# Editing a nanobody against a ricin B lectin domain

The target is a ricin B lectin domain-containing protein from Actinosynnema sp. ALI-1.44: MADDREVVENGVRGLCLDNSNEKVGDTKQIRVQVWGCHGNDNQRWDLDRDTGEIKQGDLCLDGFSKREGGDVVLWPCNGKEHQKWWRDGKRFRNGANHELCLDADARADVGNGTRVQLYWCRGDDHANQLWFVHDLD

The starting nanobody, the binder, is: QVQLQESGGGLVQPGGSLRLSCIASGRTLSGYTIGWFRQVPGKERTFVSGIYWNGGSTYYVNSVKGRFTISRDRAKNTVYLQMNSLKPEDTAVYYCAAQDWRSTPQYWGQGTQVTVSS

Backbone model:
Amino acid sequence: MADDREVVENGVRGLCLDNSNEKVGDTKQIRVQVWGCHGNDNQRWDLDRDTGEIKQGDLCLDGFSKREGGDVVLWPCNGKEHQKWWRDGKRFRNGANHELCLDADARADVGNGTRVQLYWCRGDDHANQLWFVHDLD
Amino acid sequence: QVQLQESGGGLVQPGGSLRLSCIASGRTLSGYTIGWFRQVPGKERTFVSGIYWNGGSTYYVNSVKGRFTISRDRAKNTVYLQMNSLKPEDTAVYYCAAQDWRSTPQYWGQGTQVTVSS
């Protein structure tokens, strides 16, 4: 059977949305990052086109902070707007604040382990906020 | 491929209302998002509102929340933008666009002019 999960590659090419499997500090939230694309399970996502959720199992990509510079994490799916994403061209806008986009933090060079955050949506010249959805086949 | 046709633009006084329509043809919209964008001459198109065709979830930029309502009619393959309490800053050419999450290209209509005269 075909694996219908998808890879989400950052516009800084060669880096993919990645479940780090590491907790954020002392919280139960799982840190989300970009990492060199390898296509293993922690880089494969269920993109739910009915709900706008971006999932791994029962965990949802979550912009819970609702503010620029806030972490994007994995958290149990709860149906809230901050766990829903609008696909706007190559950007993903957060459902709780449609002016905030999924963003690889570009304060330094974007590379392995770069945190993924909410940040104000920019144009197509900001590669760190652009995301390409594809299969690895 | 998807073809999109906007209608419903026009001239309206501040505080007035318009309803824009976006009729889709060519293929099913299953799996698509349909969005409204607007453009003032000399500036880039900006997102206004969007709807997931399948689930019906809606999105709005803050400047239009509470004033604009996006909806869809599955039987007519049509998306609407109800614009209430219109302001001069809402003056723009309004475009509808359709996209799935992988889609290249993003499909665009030809646009409809909305003018709010003060």
């Amino acid at each position: 059977m075909a694996d219908d999960r998808e890879v989400v590659e950052n516009g800084v090419r060669g880096l993919c949305l990645d479940n780090s499997n590491e907790k954020v500090g002392d919280t139960k939230q799982i840190r989300v990052q970009v990492w060199g694309c390898h296509g293993n399970d922690n880089q494969r996502w269920d993109l739910d086109r009915d709900t706008g959720e971006i999932k791994q199992g029962d965990l949802c990509l979550d912009g819970f902070s609702k503010r620029e510079g806030g972490d994007v994490v994995l958290w149990p799916c709860n149906g809230k707007e901050h766990q829903k994403w609008w696909r706007d061209g190559k950007r993903f806008r957060n459902g709780a604040n449609h002016e905030l986009c999924l963003d690889a933090d570009a304060r330094a060079d974007v590379g392995n382990g770069t945190r993924v955050q909410l940040y104000w949506c920019r144009g197509d010249d900001h590669a760190n906020q652009l995301w390409f959805v594809h299969d690895l086949d | 491929q998807v073809q999109l046709q906007e209608s419903g633009g026009g001239l309206v006084q501040p505080g007035g209302s318009l309803r824009l329509s976006c009729i889709a043809s060519g293929r099913t919209l299953s799996g698509y998002t349909i969005g409204w964008f607007r453009q003032v001459p000399g500036k880039e198109r900006t997102f206004v509102s969007g709807i997931y065709w399948n689930g019906g979830s809606t999105y709005y930029v803050n400047s239009v929340k509470g004033r604009f309502t996006i909806s869809r009619d599955r039987a007519k393959n049509t998306v609407y933008l109800q614009m209430n309490s219109l302001k001069p800053e809402d003056t723009a050419v309004y475009y509808c666009a359709a996209q799935d999450w992988r889609s290249t290209p993003q499909y665009w209509g030809q646009g409809t002019q909305v003018t709010v005269s003060s």

The target site spans strands and loops, mixing charged residues such as Arg49, Asp50 and Arg87 with hydrophobic Leu47, Trp86 and Val133. Numbering is sequential along each chain, and all edits are in the binder's CDR loops. Every structure and outcome here comes from computation, not measurement.

## Mutant 1

The starting design has no reliable pose, so its contacts are unknown. If only predicted binding gains count, do I34V (CDR1) and D100R (CDR3) qualify?

Result: They don't; predicted binding falls. Trimming one side chain and reversing another's charge leaves the pose uncertain, so contacts cannot explain why.

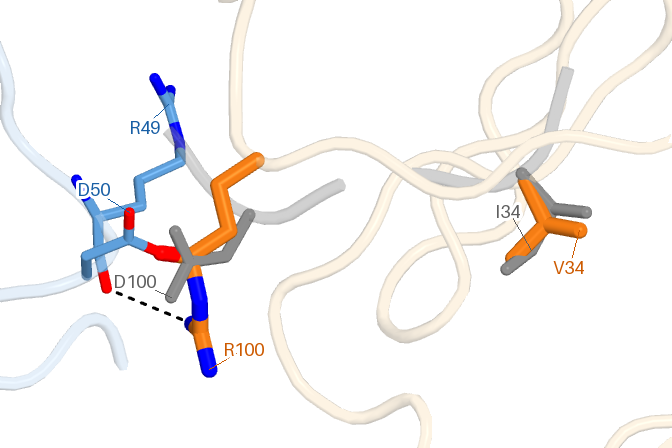
D100R and I34V with target Arg49 and Asp50, showing old side chains in gray, new in orange and the target in blue. Here and below, any dashes link polar atoms that lie close in one sampled model; some don't hold up in repeat predictions, and the text doesn't count them.

## Mutant 2

W101D and R102E make CDR3 more acidic. Do they improve predicted binding?

Result: No, they are a step backward, again without a dependable pose.

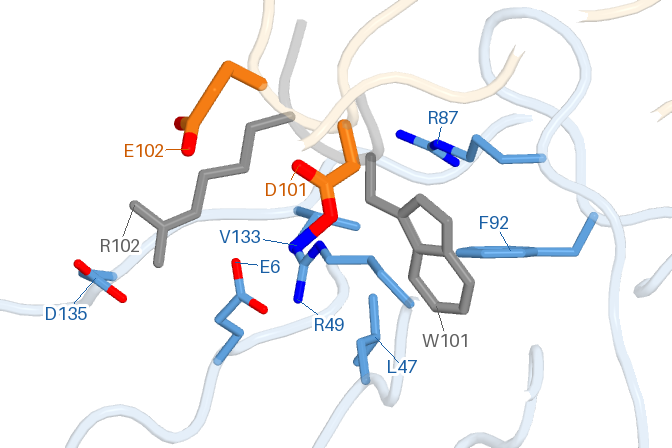
W101D and R102E with target Leu47, Arg49 and Arg87.

## Mutant 3

G50K and T58N add a charge and an amide to CDR2. Would you expect a looser hold?

Result: Yes, the modelled hold loosens, with no clear interface to inspect.

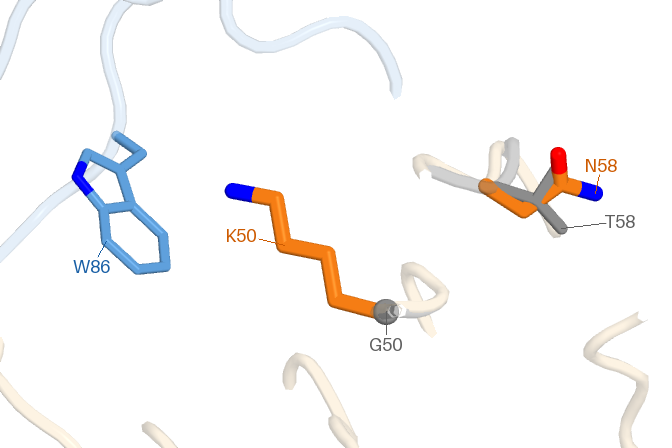
G50K and T58N with target Trp86.

## Mutant 4

G31T (CDR1) and G55D (CDR2) replace flexible glycines. Do they qualify as a predicted gain?

Result: They don't; computed binding drops, and placement remains doubtful.

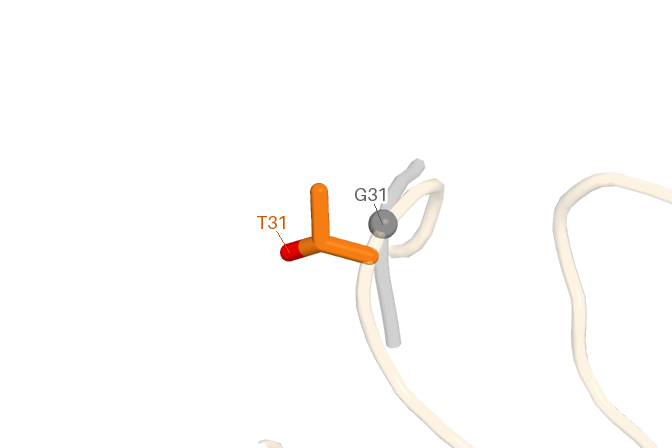
G31T, with no target residue close enough to draw.

## Mutant 5

G35S (CDR1) adds a hydroxyl and Q99H (CDR3) a ring. Is this a predicted improvement?

Result: No, it is a setback that the uncertain structure cannot explain.

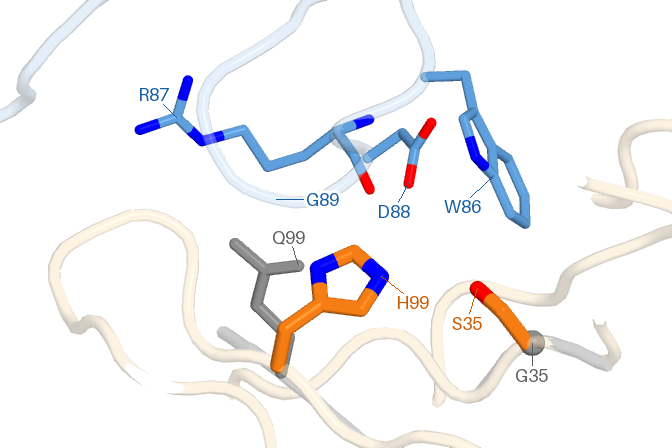
Q99H and G35S with target Trp86, Arg87 and Asp88.

## Mutant 6

T58V removes a CDR2 hydroxyl, and W101Y shrinks a CDR3 aromatic. Should the hold loosen?

Result: Yes, it is predicted to loosen. The pose is still unresolved.

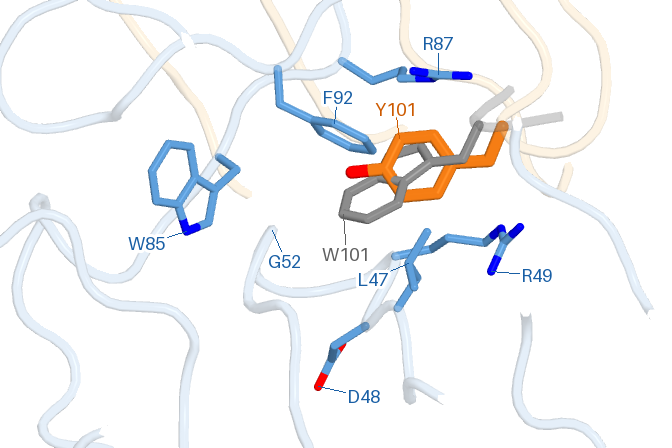
W101Y with target Leu47, Arg49 and Phe92.

## Mutant 7

Q99E turns a CDR3 amide into a similarly shaped acid. Does it qualify as a gain?

Result: It doesn't; predicted binding is about flat, and no convincing pose emerges.

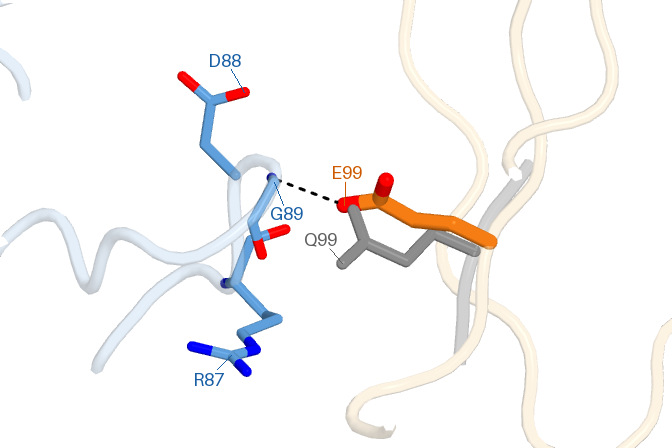
Q99E with target Arg87, Asp88 and Gly89.

## Mutant 8

T33L makes CDR1 greasier, while Q99S shortens a CDR3 side chain. Is predicted binding improved?

Result: No, it declines, with no trustworthy contacts to say why.

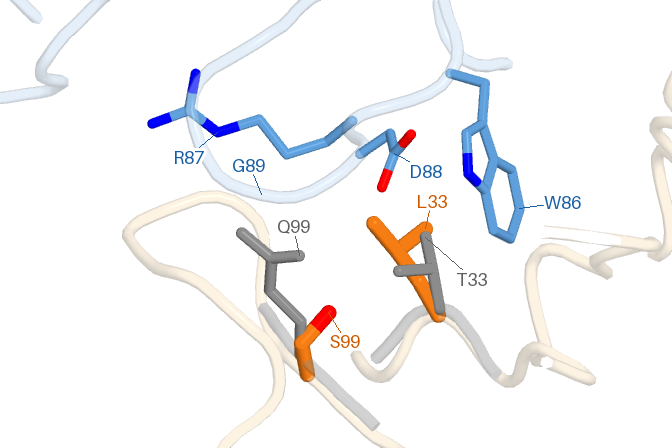
T33L and Q99S with target Trp86 and Arg87.

## Mutant 9

Y59N swaps a CDR2 ring for a small amide, and R102P swaps a CDR3 charge for rigid proline. Would you expect a looser hold?

Result: No, the predicted hold tightens, and both edits are kept. A credible pose appears, with Asn59 grazing target Glu81 and Trp86, and Pro102 brushing target Arg49, Arg87 and Val133. Proline may steady the loop and relieve repulsion from those arginines, though neither edit is tested alone.

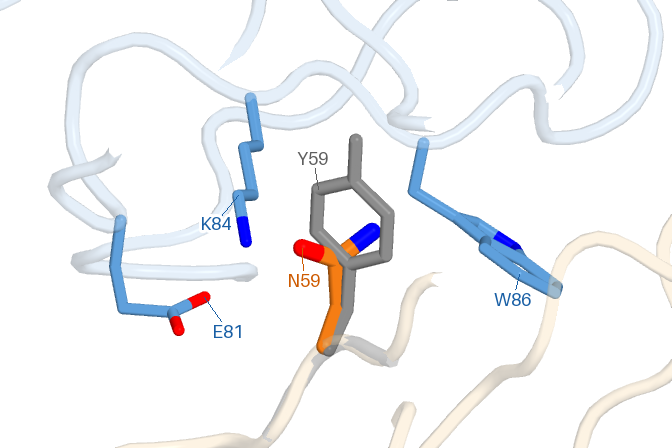
Y59N with target Glu81, Lys84 and Trp86.

## Mutant 10

Binder Tyr52 lies against target Thr51, Gly52 and Trp86 and hydrogen-bonds to the target's Trp85 backbone; binder Gly55 skims target Asp50. Do Y52L and G55L, both in CDR2, qualify as a gain?

Result: They don't; predicted binding falls sharply and the pose becomes unreliable. Leucine may poorly replace the flat ring, or crowd position 55.

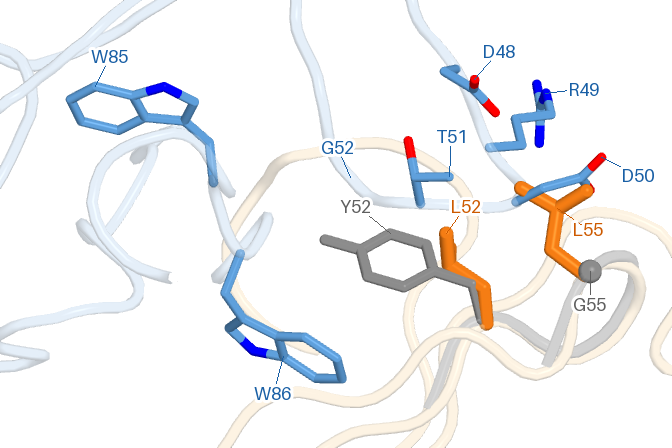
Y52L and G55L with target Asp50, Thr51 and Trp86.

## Mutant 11

Binder Asn59 lightly contacts target Glu81 and Trp86; binder Gln99 rests on target Arg87 and hydrogen-bonds to the target's Gly89 backbone. Do N59K and Q99H improve on the best design so far?

Result: No, predicted binding takes a large step backward, leaving no clear pose. Lysine may be too long, or histidine may miss glutamine's bond.

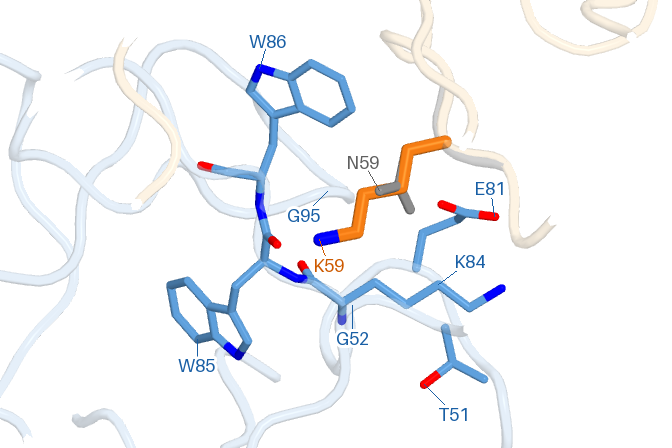
N59K with target Glu81, Lys84 and Trp86.

## Mutant 12

Y52F removes the hydroxyl from the binder's ring beside target Trp85 and Trp86, while G55S adds one near target Asp50. Should the hold loosen?

Result: No, the modelled hold tightens, and both edits carry forward. Phe52 keeps tyrosine's packing without its hydrogen bond, suggesting the ring matters more. Ser55 bonds to the target's Asp50 backbone, while binder Thr33 loses its packing on target Trp86.

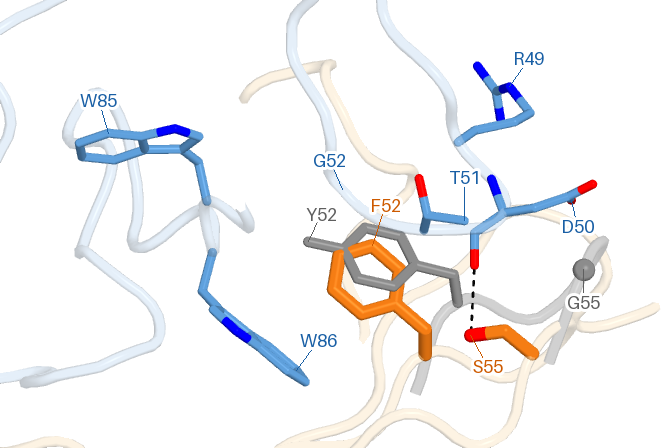
Y52F and G55S with target Asp50, Trp85 and Trp86.

## Mutant 13

Binder Phe52 covers target Thr51, Gly52 and Trp86, and Gln106 in CDR3 hydrogen-bonds to the target's Gly89 backbone. Do F52T and Q106W qualify as a gain?

Result: They don't; computed binding plunges and placement turns uncertain. Threonine probably covers too little surface, and tryptophan may be too bulky for glutamine's spot.

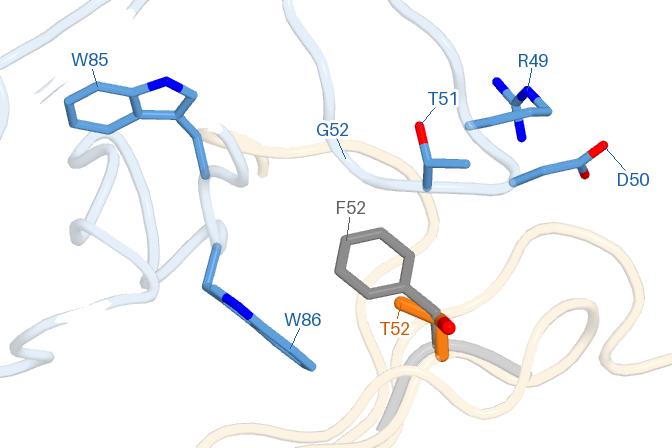
F52T with target Thr51, Gly52 and Trp86.

## Mutant 14

Binder Asn59 now meets target Trp86, Gly95 and His98, bonding to Gly95's backbone. Binder Trp101 nestles among target Leu47, Arg49, Ile54, Arg87 and Phe92 and bonds to the target's Trp85 backbone. Are N59Y and W101L a predicted improvement?

Result: No, they are a major setback, with no dependable pose. Leucine lacks tryptophan's breadth and ring NH, a plausible cause, but the restored tyrosine could also contribute.

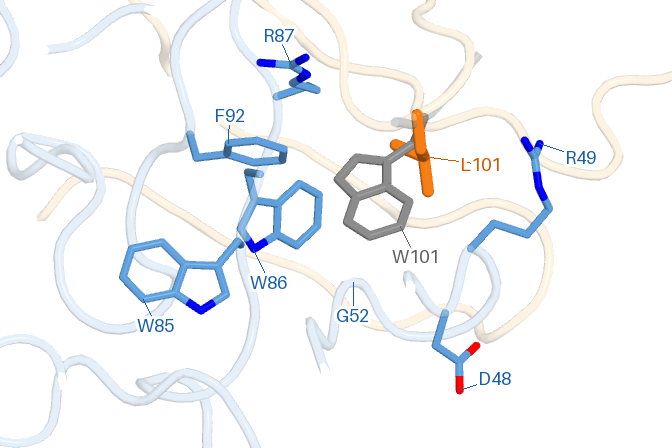
W101L with target Arg49, Trp85, Arg87 and Phe92.

## Mutant 15

Binder Ser103, in CDR3, only brushes target Arg87. Would you expect S103R to loosen the hold?

Result: No, the predicted hold tightens, and the edit stays. Arg103 forms a salt bridge with target Glu6, lies against target Val133 and hydrogen-bonds to its backbone. Reach and positive charge likely explain this single edit's gain.

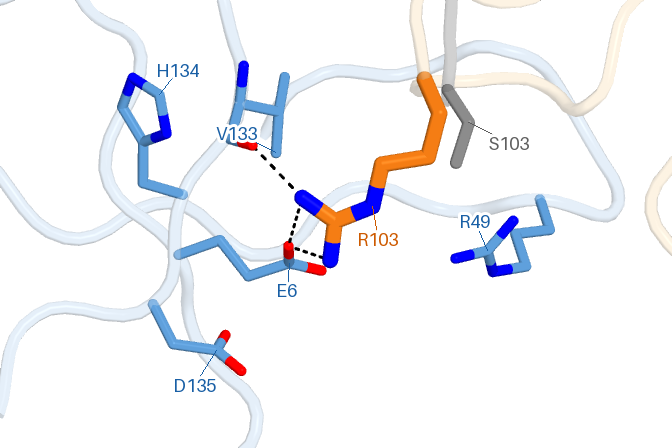
S103R with target Glu6, Val133 and Asp135.

## Mutant 16

Binder Asn59 still engages target Trp86, Gly95 and His98. Binder Pro102 sits against target Leu47 and Val133, its backbone bonding to target Arg87. Do N59Y and P102F qualify as a gain?

Result: They don't; predicted binding drops steeply, and the pose is in doubt. Either ring could crowd the interface, and losing proline may relax CDR3.

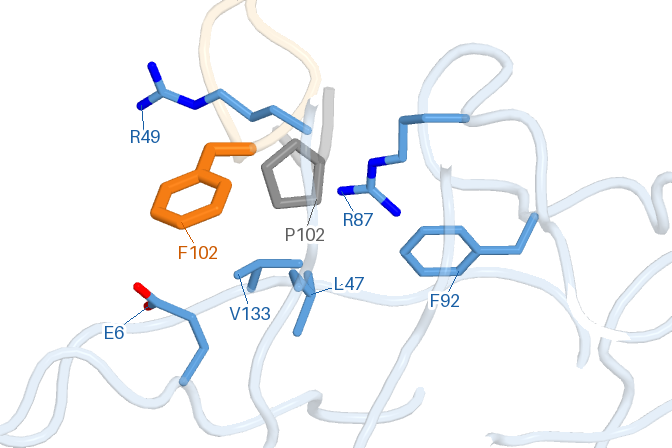
P102F with target Leu47, Arg87 and Val133.

## Mutant 17

Binder Phe52 and Asn59 both lean on target Trp86. Do F52H and N59E improve on the best design so far?

Result: No, predicted binding is far worse, with no settled pose. Histidine offers a smaller, more polar ring, while glutamate cannot donate asparagine's hydrogen bond and may repel target Glu81.

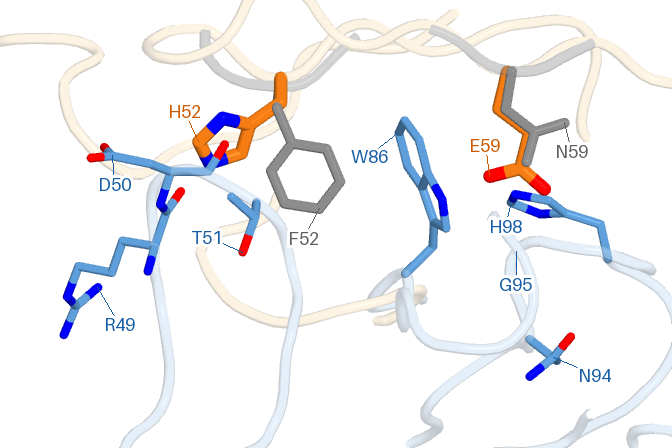
F52H and N59E with target Trp86, Gly95 and His98.

## Mutant 18

Binder Gly31, in CDR1, grazes target Arg49, and binder Ser55 bonds to the target's Asp50 backbone. Should G31N and S55G loosen the hold?

Result: No, the modelled hold tightens greatly, and both edits are kept. Asn31 packs against target Arg49, while Gly55 only skims target Asp50. Binder Thr33 regains target Trp86, and binder Arg103 adds a salt bridge to target Asp135 and a backbone bond to target Arg87. Binder Asn54 loses a hydrogen bond to target Asp50, and binder Asp100 a salt bridge to target Arg49. The loops may settle into a better fit, but neither edit alone can be credited.

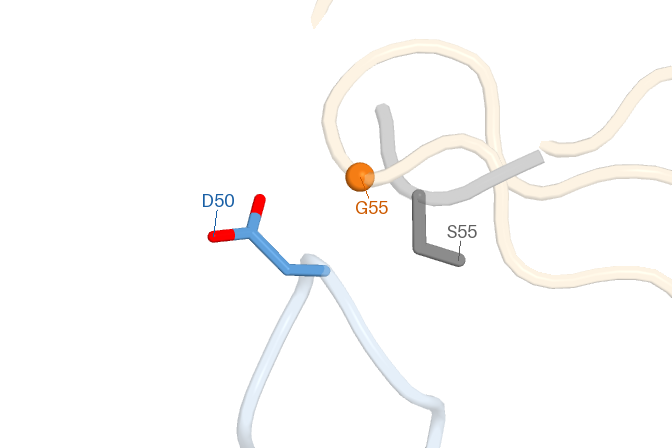
S55G with target Asp50.

## What the predictions favor

The best design overall is mutant 18, predicted to bind far better than the start, with a well-defined modelled interface. It carries G31N, Y52F, Y59N, R102P and S103R: QVQLQESGGGLVQPGGSLRLSCIASGRTLSNYTIGWFRQVPGKERTFVSGIFWNGGSTNYVNSVKGRFTISRDRAKNTVYLQMNSLKPEDTAVYYCAAQDWPRTPQYWGQGTQVTVSS

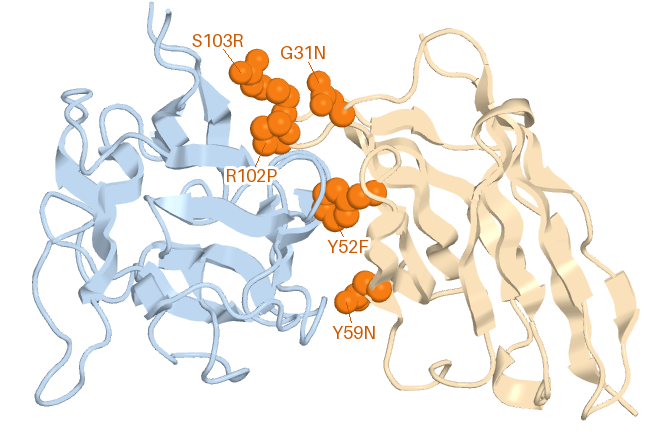
The final complex, with the target pale blue, the binder pale orange and side chains that differ from the start as orange spheres.

In CDR3, the predictions favor broad Trp101 against the target patch around Leu47, Ile54 and Phe92, compact Pro102 beside it, and long, positive Arg103 reaching target Glu6 and Asp135, despite nearby target Arg49. The binder's Gln99 and Gln106 supply hydrogen bonds to the target's Gly89 backbone and Asp88, respectively.

Around target Trp86, they favor the binder's Thr33, a six-membered aromatic ring at 52, and the small amide of Asn59, which bonds to target Glu81, Gly95 and His98. Binder Asn31 packs on target Arg49, and glycine suffices at binder position 55.

They disfavor leucine, threonine or histidine at binder position 52, bulk or charge at 59, anything smaller at 101, and large rings at 102 or 106. These cautions all come from paired edits, so individual blame remains uncertain.